Student: The target is RuvC, the bacterial enzyme that cuts Holliday junctions. Its site combines helices with neighbouring loops.

Its sequence is: MIILGIDPGTATTGYGIIRVPDDILGRKFDYGIGLIDYGFISTPKDLPMPQRLVILHHQIEDIVEKFKPDIISLEMLFFGANTKTAIAVGQARGVIMLSAGMRQIPIHEYTGLQVKLMVAGAGRADKKQVHDGVRKFLGKNGQKSRELLRPMVGLKRSQKKFSDDATDAIAIAICHVLKLAAK

The starting minibinder, 94 residues long, is: DAEAAEYKAAAAEFLPLLKHRLKYAKDLSAEEQKENLAFIKNFLKDITNAEPSVDDKADYQFLKELKAEVQQIIKEIEEAAASDSDSDSDSDSD

Folding the sequences together gives this model.
């Protein structure tokens, strides 16, 4: 089973792709989660929103075609703070949902609170705690853990932000695995 | 209040995962069990931090019962670890 986790945004959308065994319910503590790929989609802020959404659409379609996910795990929109930001994130989510609908890929949505709680054990987990949680769920395979767990020391500022966004997207995918395992 | 309802829903989905970890606690290595306990104890702390902001009596009762259930899960895991391991910090004796 292949799960595509998405942390949506117009300027930056994070994605993470994980593989899980089909017998997830028979697993004790190691769910056999494999990291396939991760990254982010960036759109130029100086382009009008329609053109930015075209870029996002094309890159989401490329990811979905390449990895053929069985499930998309998507972070739920938070409406509390900034109306312009919420609308822009909603537009990005609409593009992602369209791609899923065209291919009949199920979407499961999770709040930031659900993801933090399930992956890090705390509803107000910080970035480090989420990162550590992701490491642990990937981490019984030492090679895959080392790929994710490598220090970000010496990374350029853009690479560090990329790592944070990718970690959040992987956490969203793992959250769905943990929901399945808890059945 | 919407925040409290969201926390309740998320915690209710999380509790079966903790019971799964208890079910297999005897099968974990000492190092795996230490990680398991740390994860669950972190959740106990998270519940404790959420309690002061809840003023609805049904929500407060839910958190109180959840906290007690998580404490019991921790106790049972620690007992399973003690029976499997001969050495330990025996910090949770009453």
């Amino acid at each position: 089973m292949i799960i595509l986790g998405i942390d949506p945004g117009t300027a930056t959308t994070g994605y993470g792709i994980i593989r899980v065994p089909d017998d997830i319910l028979g697993r004790k503590f190691d769910y056999g989660i494999g990291l396939i790929d991760y990254g982010f989609i960036s759109t130029p802020k100086d382009l009008p929103m329609p053109q930015r959404l075209v870029i996002l659409h094309h890159q989401i379609e490329d990811i979905v075609e390449k990895f053929k996910p069985d499930i998309i795990s998507l972070e739920m929109l938070f409406f509390g703070a900034n109306t312009k930001t919420a609308i822009a994130v909603g537009q990005a989510r609409g593009v992602i949902m369209l791609s899923a609908g065209m291919r009949q890929i199920p979407i499961h949505e999770y709040t930031g609170l659900q993801v933090k709680l399930m992956v890090a054990g705390a509803g107000r987990a910080d970035k480090k705690q989420v990162h550590d949680g992701v490491r642990k769920f990937l981490g019984k395979n030492g090679q895959k853990s080392r790929e994710l767990l490598r220090p970000m020391v010496g990374l350029k500022r853009s690479q560090k932000k990329f790592s944070d966004d990718a970690t959040d997207a992987i956490a969203i995918a793992i959250c769905h695995v943990l929901k399945l395992a808890a059945k | 209040d919407a925040e409290a309802a969201e926390y309740k829903a998320a915690a209710a989905e999380f509790l079966p995962l903790l019971k799964h970890r208890l079910k297999y606690a005897k099968d974990l290595s000492a190092e795996e069990q230490k990680e398991n306990l740390a994860f669950i104890k972190n959740f106990l702390k998270d519940i404790t931090n959420a309690e002061p902001s809840v003023d609805d009596k049904a929500d407060y009762q839910f958190l109180k019962e959840l906290k007690a259930e998580v404490q019991q899960i921790i106790k049972e895991i620690e007992e399973a670890a003690a029976s499997d391991s001969d050495s330990d910090s025996d910090s949770d004796s009453d």

Tutor: Every structure and outcome here is computed, and none is measured in a laboratory.

Student: Is the interaction likely to be reinforced by alanine in place of the binder's Phe39?

Tutor: No, likely undermined. Phe39, in helix 2, rests against the target's Ala120 and Gly121. With alanine, no reliable binding pose emerges, suggesting that a methyl group cannot cover these small residues as the ring does.

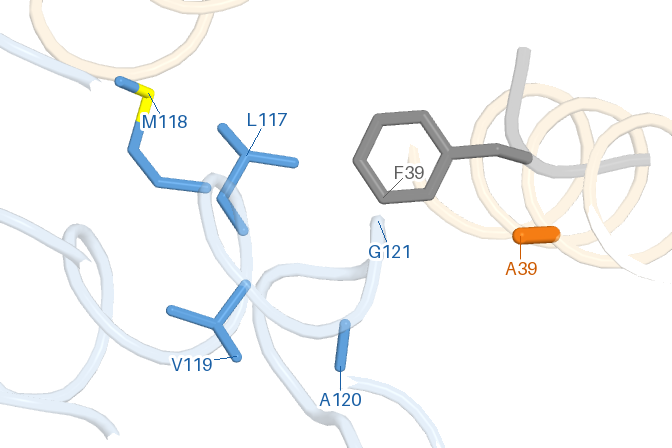
Alanine (orange) in place of Phe39 (gray), with target residues Leu117 to Gly121 in blue. Each close-up shows one of several predicted models, with close polar atoms joined by dashes; some don't hold up in repeat predictions, and the text doesn't count them.

Student: Could tryptophan in place of Leu28 boost predicted binding?

Tutor: No, binding is expected to stay level. Either side chain in this binder loop touches the target's Phe29, but with tryptophan the binder's Arg21 loses its own contact there. Extra bulk apparently brings no net gain, so leucine stays.

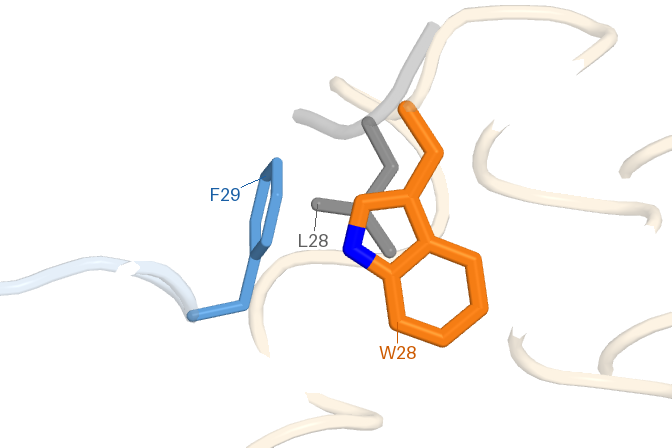
Tryptophan in place of Leu28, with the target's Phe29.

Student: How does leucine in place of Tyr7 rate?

Tutor: Harmful, most likely. Tyr7, in helix 1, lies against the target's Leu113, and this candidate cannot be placed with confidence. Leucine is hydrophobic too, but may lack the ring's reach.

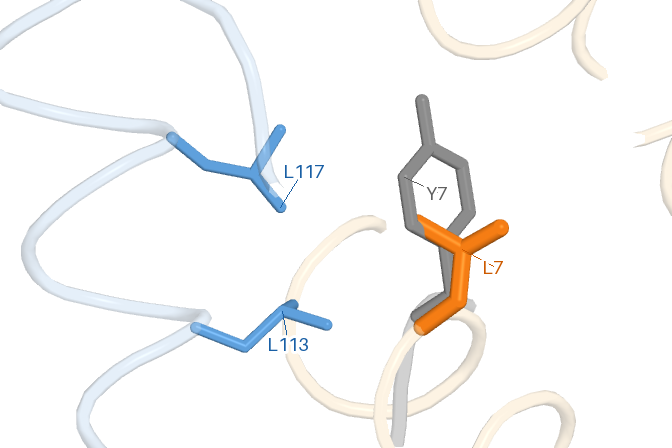
Leucine in place of Tyr7, with the target's Leu113 and Leu117.

Student: Is binding impaired by histidine in place of Glu35?

Tutor: No, it's predicted to be preserved. Glu35, in helix 2, forms a salt bridge with the target's Lys140, while histidine finds no lasting partner. That bridge seems dispensable, but without a gain, glutamate stays.

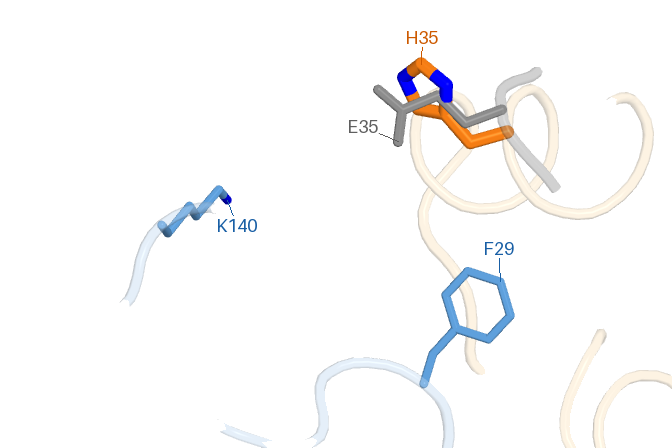
Histidine in place of Glu35, with the target's Phe29 and Lys140.

Student: Is tyrosine in place of Asp46 likely to reinforce the interaction?

Tutor: No, it likely undermines it severely. Asp46, in helix 2, touches the target's Ala122 and hydrogen-bonds to its Gly123 backbone. Tyrosine leaves the pose uncertain, perhaps because it cannot reproduce that close polar fit.

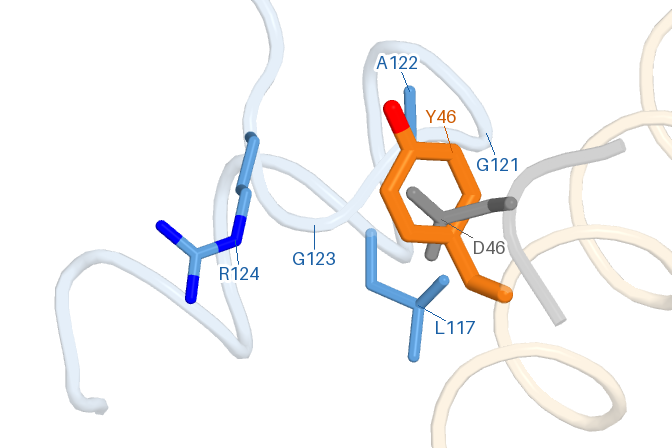
Tyrosine in place of Asp46, with the target's Gly121 to Arg124.

Student: Could lysine in place of Glu13 boost modelled binding?

Tutor: No, it is predicted to reduce binding. Glu13, in helix 1, hydrogen-bonds to the target's Gln114, and reversing its charge gives no dependable complex. Repulsion from the target's nearby Lys179 is one possible reason.

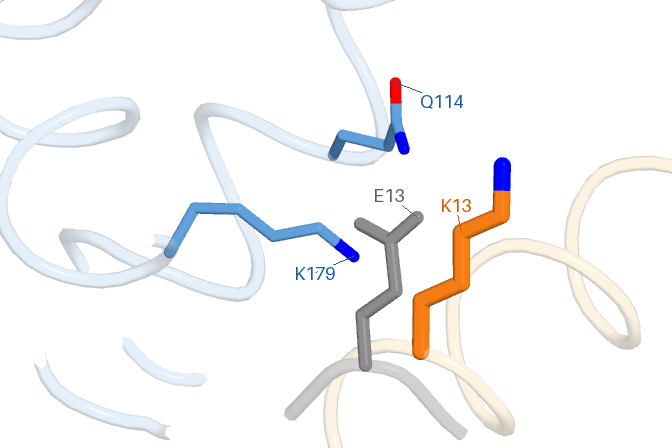
Lysine in place of Glu13, with the target's Gln114 and Lys179.

Student: Rate phenylalanine in place of Asn36.

Tutor: Neutral, most likely. Asn36, in helix 2, touches the target's Phe29. Two aromatic rings can stack, but the new one makes no stable contact, and the binder's His20 loses its hydrogen bond to the target's Lys28 backbone. Asparagine stays.

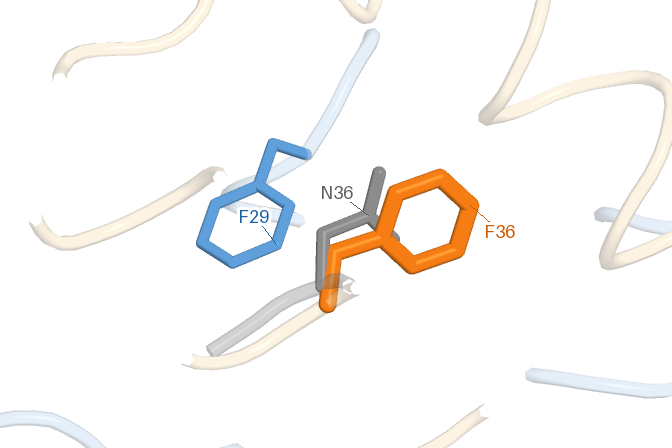
Phenylalanine in place of Asn36, with the target's Phe29.

Student: Does threonine in place of Asp46 impair binding?

Tutor: Yes, predicted binding is greatly impaired. No convincing pose remains. Threonine is small and polar, so those traits alone seem insufficient to replace aspartate against the target's Ala122 and Gly123.

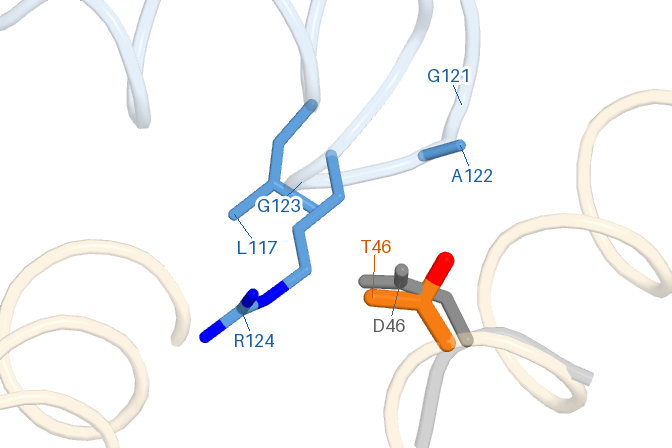
Threonine in place of Asp46, with the target's Gly121 to Arg124.

Student: Would proline in place of Asp46 reinforce the interaction?

Tutor: No, it's likely much weakened. Again the pose is unresolved. Proline may distort the helix, but all three replacements remove the carboxylate, suggesting that its hydrogen bond to the target's backbone matters. The starting design remains the running best.

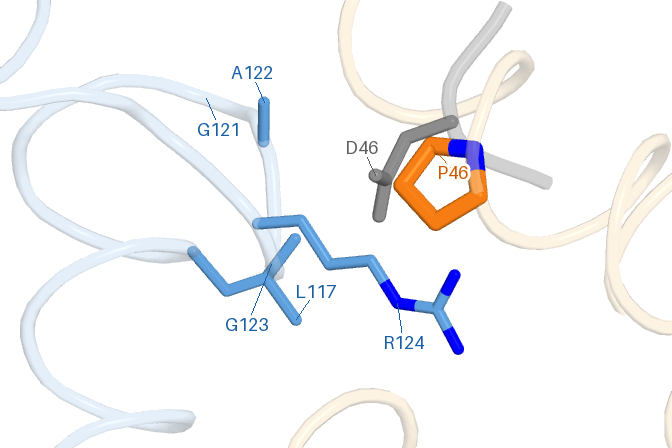
Proline in place of Asp46, with the target's Gly121 to Arg124.

Student: Could leucine in place of Phe14 boost predicted binding?

Tutor: Yes, it is expected to boost binding. Phe14, in helix 1, contacts the target's Leu117 and Met118. Leucine keeps Met118, while the binder's Tyr7 picks up Leu117. A smaller hydrophobic side chain may let the helix settle better on this patch. This candidate becomes the running best.

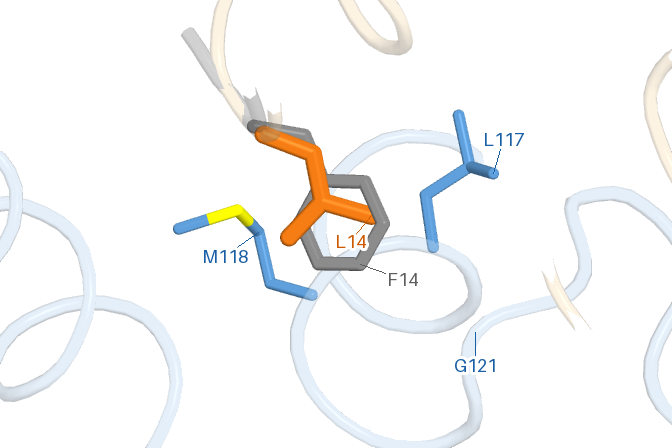
Leucine in place of Phe14, with the target's Leu117, Met118 and Gly121.

Student: How would you rate proline in place of Phe43?

Tutor: Very harmful, most likely. Phe43, in helix 2, presses against the target's Leu117, and with proline the binder finds no clear placement. Losing the ring and disrupting the helix could both contribute.

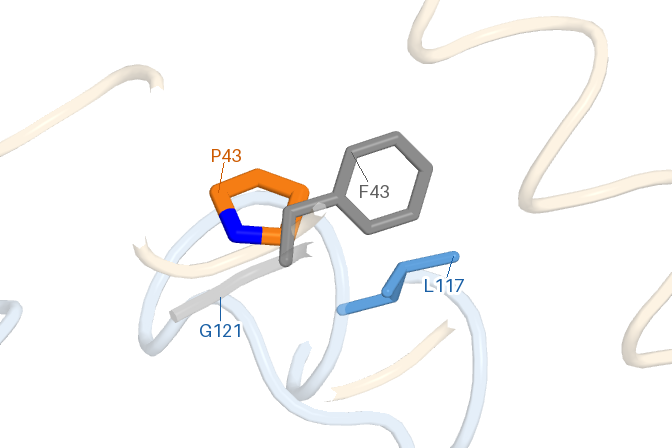
Proline in place of Phe43, with the target's Leu117 and Gly121.

Student: Is binding impaired by valine in place of Ala11?

Tutor: Yes, it's predicted to be impaired. Ala11, in helix 1, only grazes the target's Leu117. Valine makes fuller contact, and the binder's Leu14 now reaches Leu117 too, but its Glu13 loses contact with the target's Lys179. The added bulk may shift the helix unfavourably.

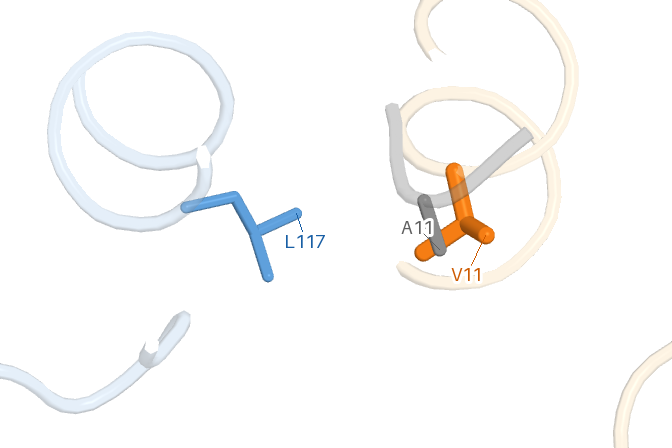
Valine in place of Ala11, with the target's Leu117.

Student: Is the interaction likely to be reinforced by tryptophan in place of Leu14?

Tutor: No, likely undermined badly. Leucine fits against the target's Met118, whereas tryptophan yields no trustworthy pose. Leucine outranks phenylalanine and tryptophan falls far behind, which suggests limited room here.

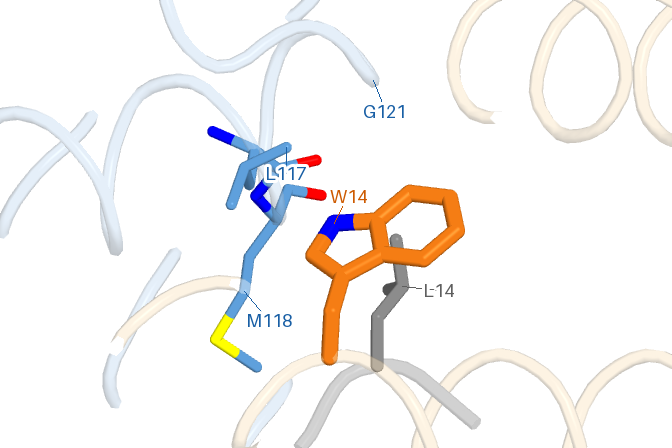
Tryptophan in place of Leu14, with the target's Leu117, Met118 and Gly121.

Student: Could glycine in place of Phe43 strengthen modelled binding?

Tutor: No, binding is expected to weaken. Packing against the target's Leu117 gives way to a backbone hydrogen bond with its Gly121. The binder's His20 gains the target's Tyr31, but its Leu14 loses the target's Met118, and its Asp27 loses a salt bridge to the target's Lys28. As with proline, the missing ring probably matters.

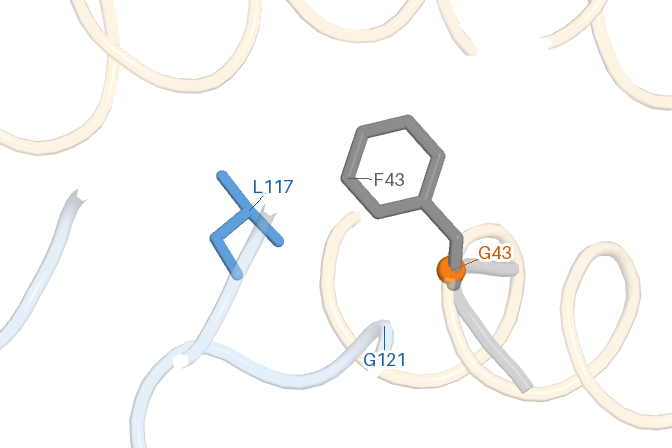
Glycine in place of Phe43, with the target's Leu117 and Gly121.

Student: Rate serine in place of Ala10.

Tutor: Neutral, most likely. Ala10, in helix 1, sits against the target's Leu113 and Gln114, and serine keeps only Gln114. Its similar size may explain the tolerance. Alanine stays.

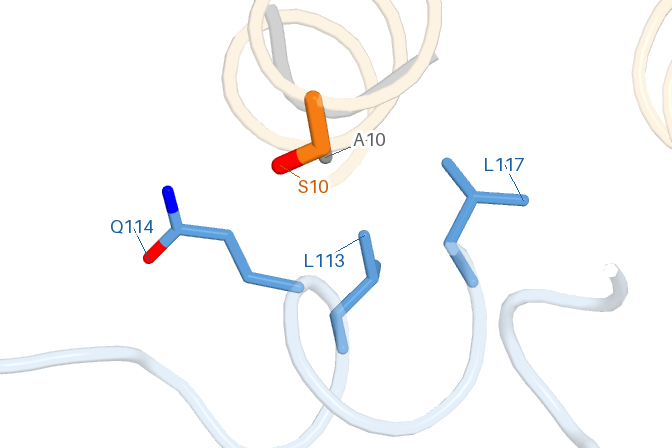
Serine in place of Ala10, with the target's Leu113, Gln114 and Leu117.

Student: Is binding impaired by histidine in place of Tyr24?

Tutor: Not at all; it's predicted to be greatly enhanced. Both rings, in helix 1, lean on the target's Lys28. Elsewhere, the binder's Leu14 gains the target's Leu117, and its Leu17 gains the target's Ala181 and Ala182. The binder also gives up Glu13's hydrogen bond, Asp27's salt bridge and Glu32's packing, with the target's Gln114, Lys28 and Phe29 respectively. The smaller ring may allow hydrophobic packing that outweighs those losses. This candidate, still carrying Leu14, becomes the running best.

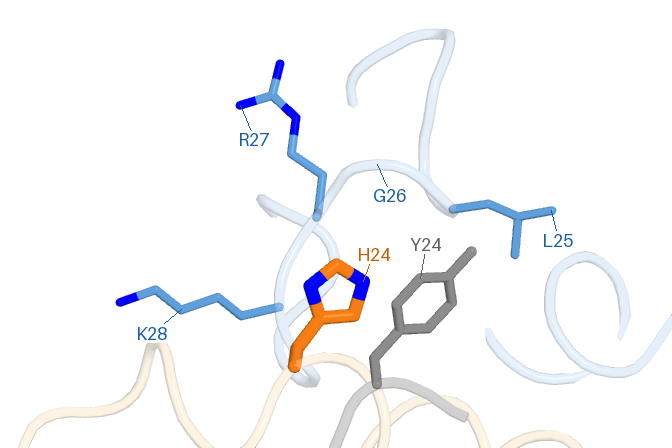
Histidine in place of Tyr24, with the target's Leu25 to Lys28.

Student: Is alanine in place of Glu35 likely to reinforce the interaction?

Tutor: No, it likely undermines it sharply. Glu35 now touches the target's Lys136, as does alanine. The binder's Asp27 and Phe39 gain contacts, but its Pro16 loses the target's Ala182, and its His20 loses the target's Leu25 and the hydrogen bond to Lys28. Histidine's tolerance in the starting design suggests that size or the changed background matters; the local contacts don't settle it.

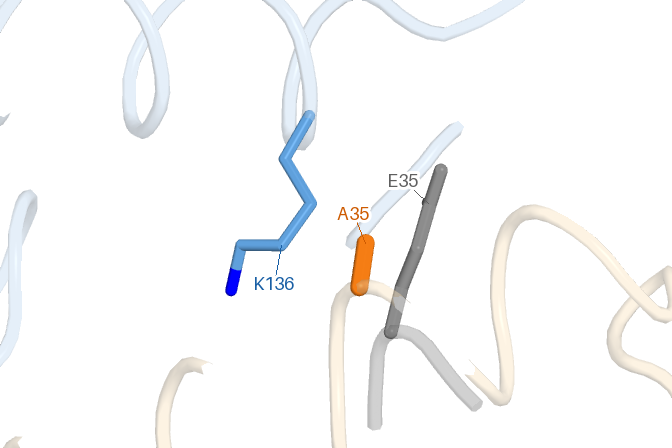
Alanine in place of Glu35, with the target's Lys136.

Student: Could threonine in place of His20 boost modelled binding?

Tutor: No, it is predicted to reduce binding greatly. His20, in helix 1, nestles against the target's Leu25 and Tyr31 and hydrogen-bonds to the backbone of its Arg27 and Lys28. Threonine merely touches Lys28, probably being too short to do both jobs. The binder's Pro16, Asp27 and Leu28 also lose contacts, and its Arg21 approaches the target's like-charged Lys136.

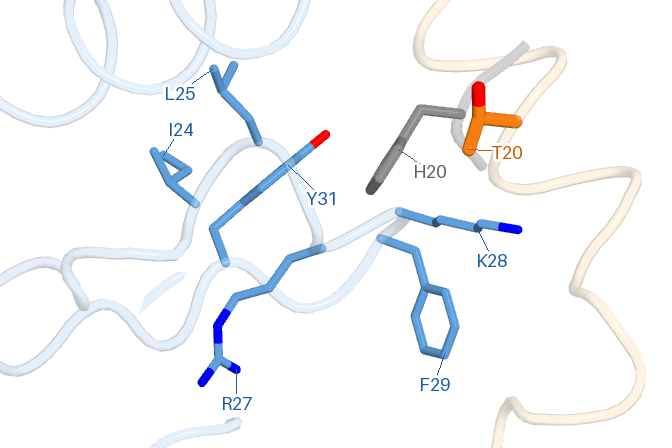
Threonine in place of His20, with the target's Leu25, Arg27, Lys28 and Tyr31.

Student: Which design is best overall?

Tutor: The one with leucine in place of Phe14 and histidine in place of Tyr24. It is predicted to bind far better than the start, with a confidently modelled interface.

Its sequence is: DAEAAEYKAAAAELLPLLKHRLKHAKDLSAEEQKENLAFIKNFLKDITNAEPSVDDKADYQFLKELKAEVQQIIKEIEEAAASDSDSDSDSDSD

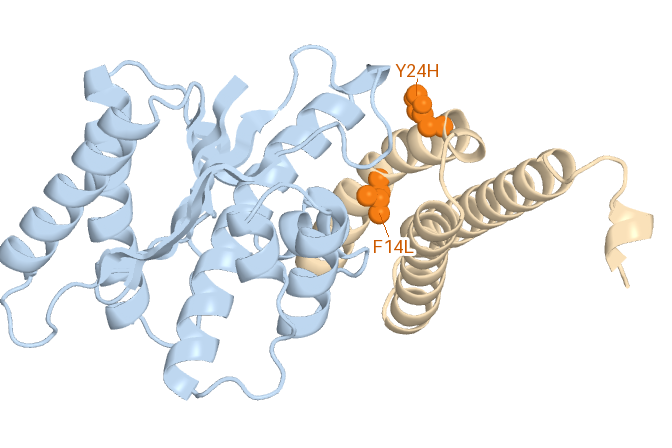
The final complex, with the target pale blue, the binder pale orange, and its Leu14 and His24 side chains as orange spheres.

Student: What does this target want from a binder?

Tutor: The predictions favour hydrophobic cover of the target's Leu113 to Gly121 stretch, using the binder's aromatic Tyr7, Phe39 and Phe43, a moderately sized Leu14, and small residues at 10 and 11. The binder's Leu17 adds packing near the target's Ala181, though no mutation tests it.

They also favour binder histidines at 20 and 24 beside the target's Lys28 loop, aspartate at 46 for its Gly123 backbone, and glutamates at 13 and 35 near its lysines. They argue against tryptophan at 14, valine at 11, lysine at 13, alanine at 35, proline at 43 or 46, and giving up the binder's His20, Asp46 or those aromatic rings.